Interviewer: How does a small protein grip an exposed strand edge, where backbone groups need hydrogen-bond partners and greasy side chains lie among charged ones? The target is an electron transfer flavoprotein alpha/beta-subunit from Paenibacillus: MSKTILVYAENRDGRLRQVALETLGAARLIAADDDSIRILVAGANITEAVSALNGYGADTIYTVEHDDLESYNPEAYMAAIEAVIHQARPDAVLFGHTAIGRDLAPLVAASLNAGQISDVTAIENEAGEAVFTRPLYAGKAFEKRVFQNGPWVVTVRPNNIPAAEAVEGASTSVEDIAYPAPSLRSVVKDVVRKTTGKIDLSEAKIVISGGRGVKSAEGFQPLEELADLLGGAVGASAPVA

The starting binder, a 66-residue miniprotein, is: DPDDFIFRSRIIFPDGSAIRVYAADYEESLQFDRLLRQFDGEDATPEEAAERYRAAGLDARLRLPS

Designer: All structures and outcomes here are a model's predictions, not laboratory measurements. The binder's first strand pairs its backbone with target residues F142, K144, V146 and Q148. Its first helix sets Y26 against N113 and A114, D33 against R145, L36 against L136, and D40 against the backbone of Y137. Residues numbered above 100 are always the target's.

Interviewer: Each round is compared with the baseline, the best design so far. What do F7Y and E28Q do?

Designer: They are predicted to stabilize the complex, and both enter the baseline. On the strand, Y7 keeps the phenylalanine's packing against R145 and F147, reaches G115, and hydrogen-bonds to R145. Helix position 28 makes no steady contact either way, so tyrosine's added hydroxyl is the likelier cause, though it is not isolated.

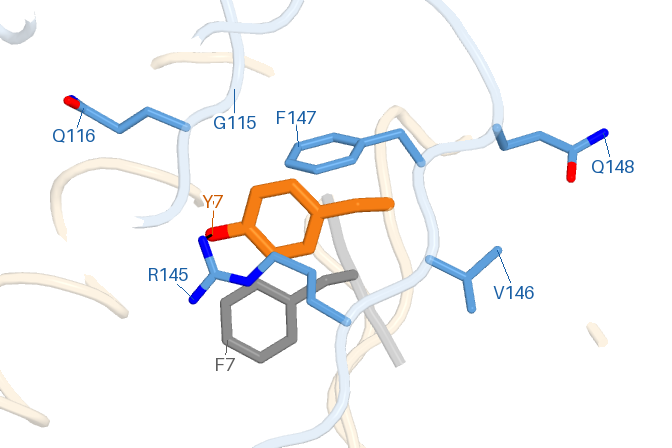
F7Y near target G115, R145 and F147, with the old side chain gray, the new one orange and target residues blue. Each close-up shows one of several predicted models, with close polar atoms joined by dashes; the text goes by what most predictions agree on, which may be fewer bonds.

Interviewer: What about I11G with L36K?

Designer: That pair is predicted to destabilize the complex severely. Strand residue I11 and helix residue L36 both pack against L136, and glycine all but loses that contact. K36 keeps it and forms a salt bridge with E143, but brings positive charge close to R145. Lost packing and repulsion may both contribute.

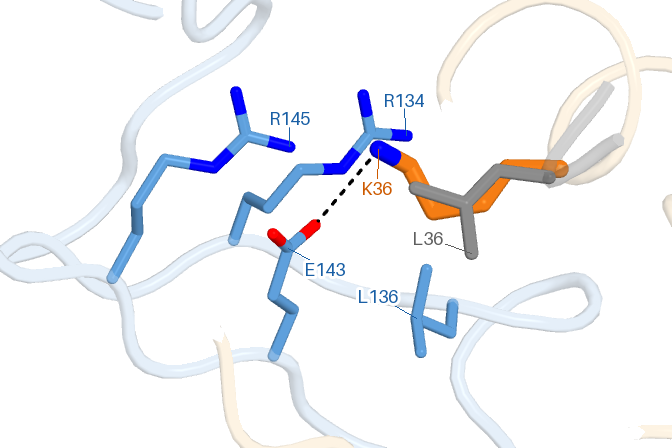
L36K beside target L136, E143 and R145.

Interviewer: And Y7F with D40G?

Designer: The prediction is a less stable complex. F7 gives up G115 and the hydrogen bond to R145, while G40 has no side chain to bond with the Y137 backbone. The binder shifts, and new hydrogen bonds near its N-terminus apparently do not compensate.

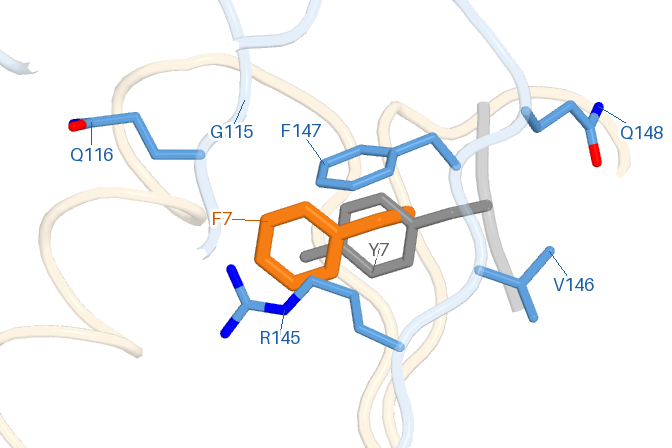
Y7F beside target G115, R145 and F147.

Interviewer: How do S9Y and I12W fare on the strand?

Designer: They are predicted to destabilize the complex greatly. In the baseline, S9 hydrogen-bonds to E143 and I12 rests against F142 and K144. The variant has no reliable placement, so crowding by the large rings is only a guess.

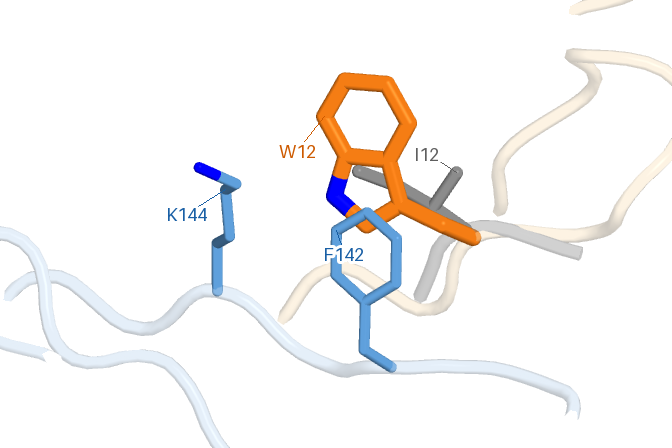
I12W laid onto the earlier design's pose, near target F142 and K144.

Interviewer: Suppose we take D4E and I11V.

Designer: Predicted stability is essentially unchanged. Loop residue D4 only grazes N149, and E4 finds no steady partner. V11 still packs against L136, suggesting that a slightly smaller branched hydrophobe is enough.

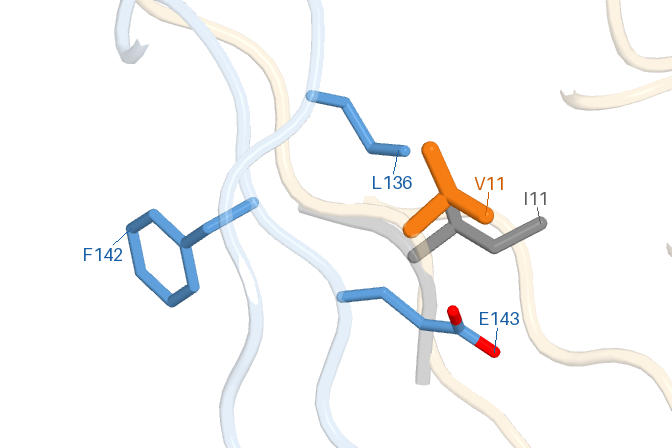
I11V near target L136, F142 and E143.

Interviewer: What happens with R10Q and D40E?

Designer: The complex is predicted to be about as stable as before. Strand position 10 bonds to K144 through its backbone, which glutamine does equally well. E40 keeps the hydrogen bond to the Y137 backbone and also packs against that residue.

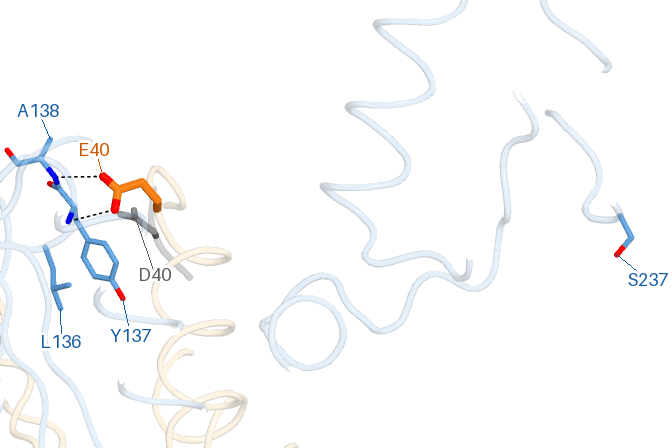
D40E near target L136, Y137 and A138.

Interviewer: And if D40E comes with Y26L?

Designer: Then destabilization is predicted. The baseline's Y26 spreads across A109, A110, N113 and A114, whereas leucine reaches only N113. E40 now merely brushes Y137 and A138, and Y7 loses G115. Since D40E was tolerated in the previous round, I suspect the loss of the broad ring.

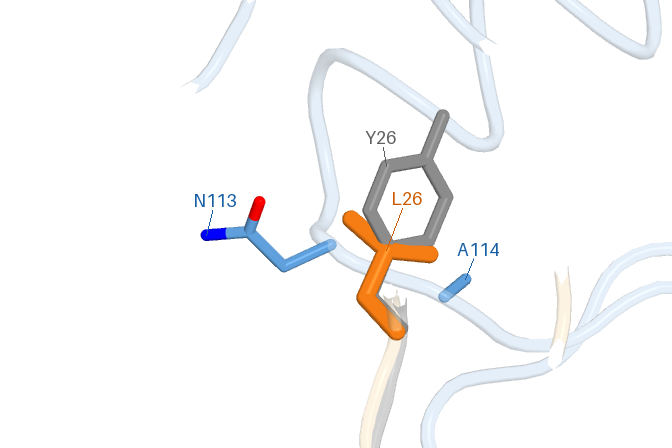
Y26L near target N113 and A114, with the old binder laid onto the new pose.

Interviewer: What do you make of I6L and R37E?

Designer: They are predicted neither to stabilize nor to destabilize the complex appreciably. L6 retains the strand's backbone bonds to Q148 and N149. Helix position 37 has no steady target contact with either charge.

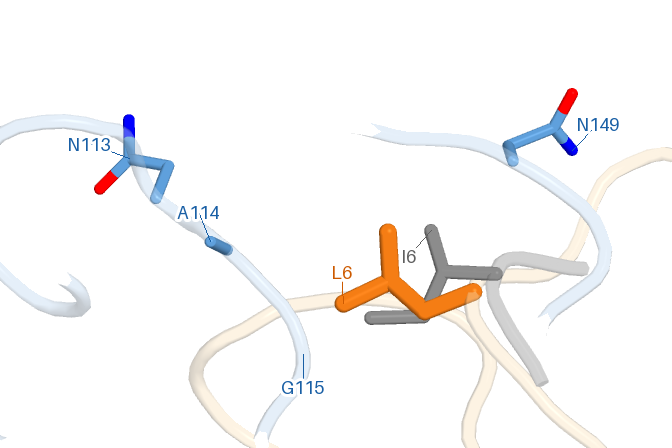
I6L near target N113, G115 and N149.

Interviewer: How about R8E with R10Q?

Designer: Little changes in predicted stability. E8 loses arginine's salt bridge with E129 and its packing against V146, but the backbone bonds from positions 8 and 10 to V146 and K144 survive. The pairing seems to matter more than that salt bridge.

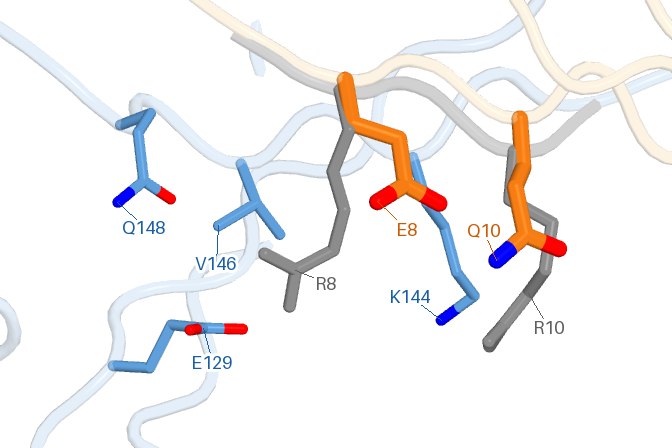
R8E and R10Q near target E129, K144 and V146.

Interviewer: Where do I11Y and Y26V lead?

Designer: To a large predicted destabilization. Y11 keeps L136 and adds a hydrogen bond to E143, but V26 no longer reaches A109 or A110. The binder shifts, and Y7 loses both G115 and its bond to R145. Extra bulk at 11 or reduced coverage at 26 could be responsible.

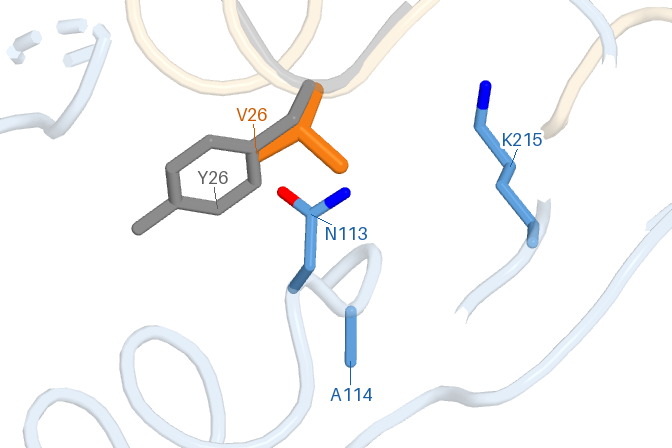
Y26V near target N113 and A114, with the old binder laid onto the new pose.

Interviewer: What about R34L and L36A on the helix?

Designer: These mutations are predicted to destabilize the complex. Position 34 has no steady contact before or after. A36 still touches L136, but the binder moves and picks up contacts with A141, E143 and R145. Alanine may fill leucine's space poorly, though the contacts do not settle the cause.

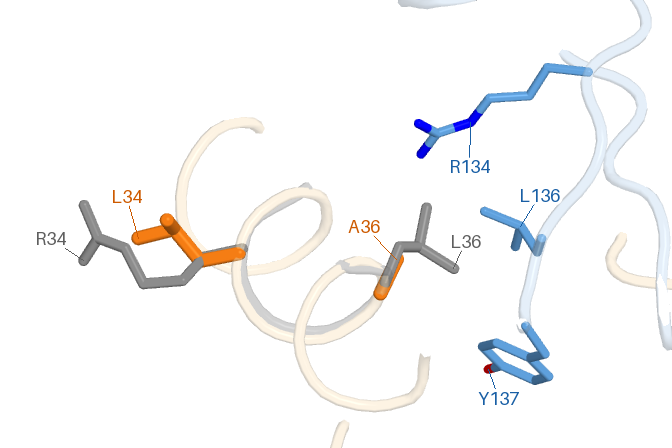
L36A and R34L with target R134, L136 and Y137, the old binder laid onto the new pose.

Interviewer: And F5Q with D40L?

Designer: The complex is predicted to be far less stable, with no dependable binding arrangement. Baseline loop residue F5 packs against Q148 and bonds to N149 through its backbone. Leucine at 40 cannot reproduce aspartate's hydrogen bond to Y137, a plausible cost, but F5Q may contribute too.

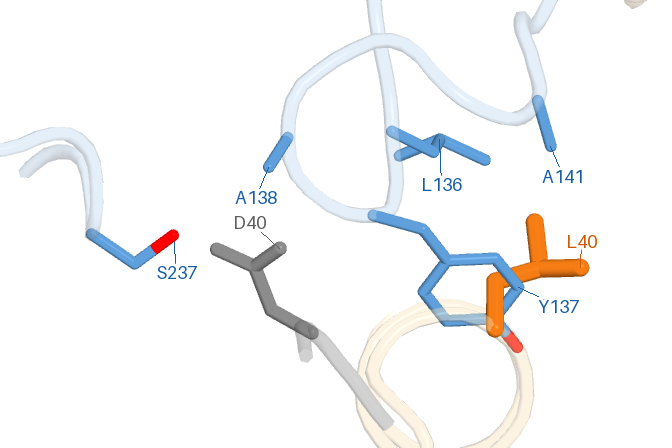
D40L laid onto the earlier design's pose, near target L136, Y137 and A138.

Interviewer: What is the outlook for S9F and D33A?

Designer: Strong destabilization is predicted, and the model cannot place the binder with confidence. Phenylalanine cannot supply serine's hydrogen bond to E143, and alanine cannot form aspartate's salt bridge with R145. Both variants with a ring at 9 fare badly, though each carries another mutation.

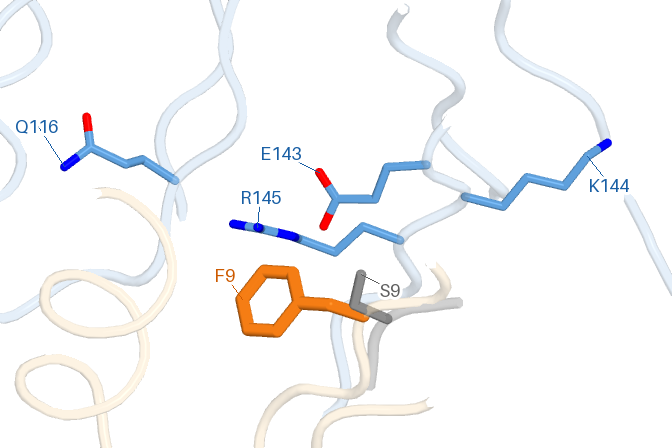
S9F laid onto the earlier design's pose, near target Q116, E143 and R145.

Interviewer: Take I6L with F32Y.

Designer: Predicted stability stays roughly level. L6 again preserves the bonds to Q148 and N149, and on the helix Y32 packs against R145 as F32 does. A hydrogen bond appears between binder Y53 and Y137, without evident benefit.

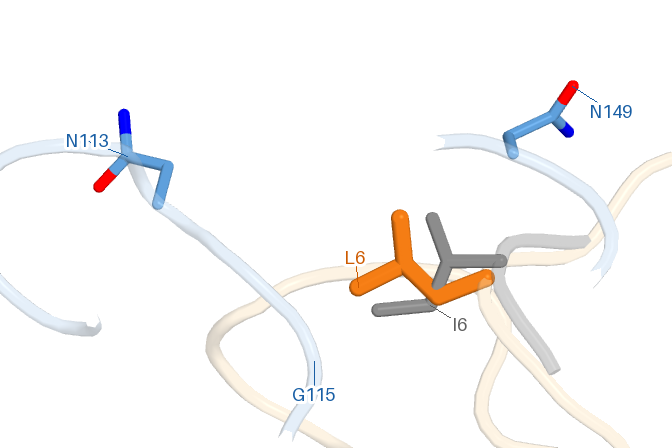
I6L beside target N113, G115 and N149.

Interviewer: What follows from I12T and L36W?

Designer: They are predicted to destabilize the complex sharply. T12 keeps the backbone bond to F142 but loses isoleucine's packing against F142 and K144. W36 still meets L136, yet the binder shifts, with D33 gaining a salt bridge to R134. Threonine may be too small and polar, or tryptophan too large.

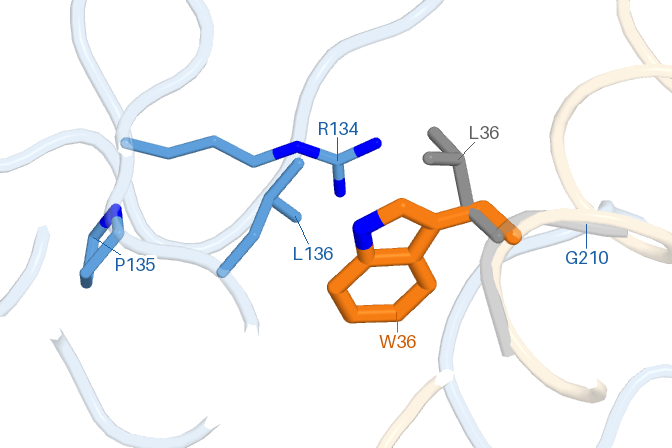
L36W near target R134, P135 and L136, with the old binder laid onto the new pose.

Interviewer: And R8E with R10K?

Designer: No real change in stability is predicted. The E129 salt bridge disappears again and I12 loses its packing against F142, but the backbone bonds to V146 and K144 hold.

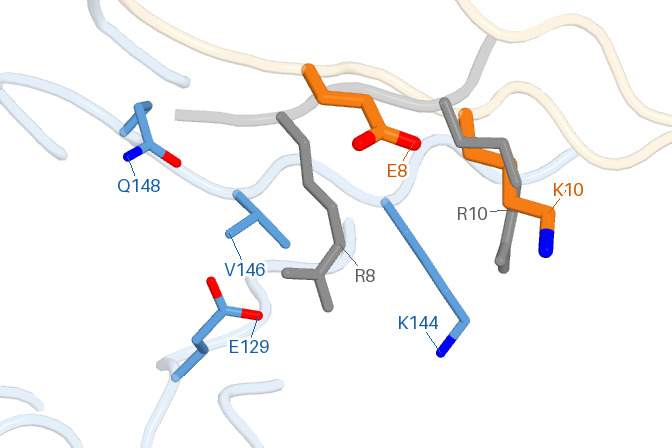
R8E and R10K near target E129, K144 and V146.

Interviewer: What do F5A and R10T do?

Designer: This pair is predicted to stabilize the complex and becomes the baseline. A5 gives up the ring's packing against Q148 but keeps its backbone bond to N149, while T10 keeps the bond to K144. Binder P2 and R8 gain hydrogen bonds to Q148, and D3 gains one to N149. Removing the ring may let the N-terminus settle closer, and threonine generally suits strands, but neither mutation is tested alone.

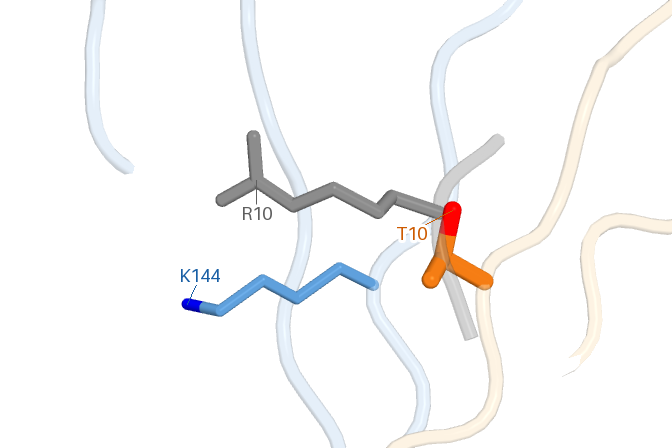
R10T beside target K144.

Interviewer: Which design is best overall?

Designer: The one carrying F5A, F7Y, R10T and E28Q. Its interface is confidently modelled and predicted to be more stable than the starting one. Its sequence is: DPDDAIYRSTIIFPDGSAIRVYAADYEQSLQFDRLLRQFDGEDATPEEAAERYRAAGLDARLRLPS

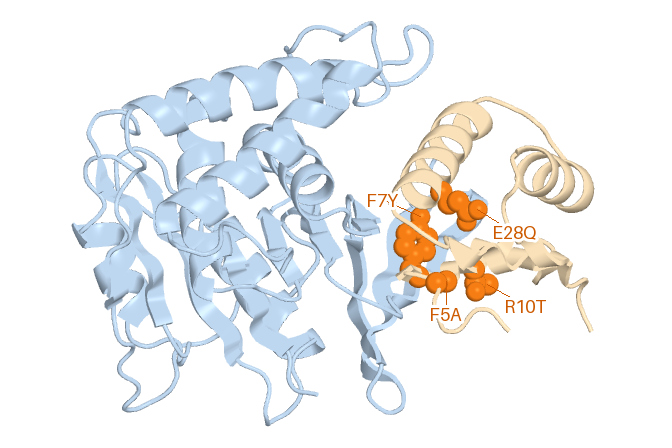
The whole final complex, with the target pale blue, the binder pale orange and side chains that differ from the start as orange spheres.

Interviewer: So what does this target want from a binder?

Designer: The predictions favor a strand that pairs through binder positions 6, 8, 10 and 12 with the target edge from F142 to N149. Positions 6, 8 and 10 tolerate the substitutions tried, and the best design has alanine at 5 and threonine at 10.

Elsewhere they are more selective, although paired mutations make each preference an inference. They favor tyrosine at 7 against R145 and F147, a small polar residue at 9 for E143, isoleucine or valine at 11 for L136, and isoleucine at 12 against K144. On the helix, they favor a broad aromatic at 26, a ring at 32 and aspartate at 33 for R145, leucine at 36, and an acidic side chain at 40 for the Y137 backbone.

They argue against large rings at 9, 11, 12 or 36, glycine at 11, threonine at 12, lysine or alanine at 36, shrinking Y26, and removing the hydrogen-bonding groups at 33 or 40.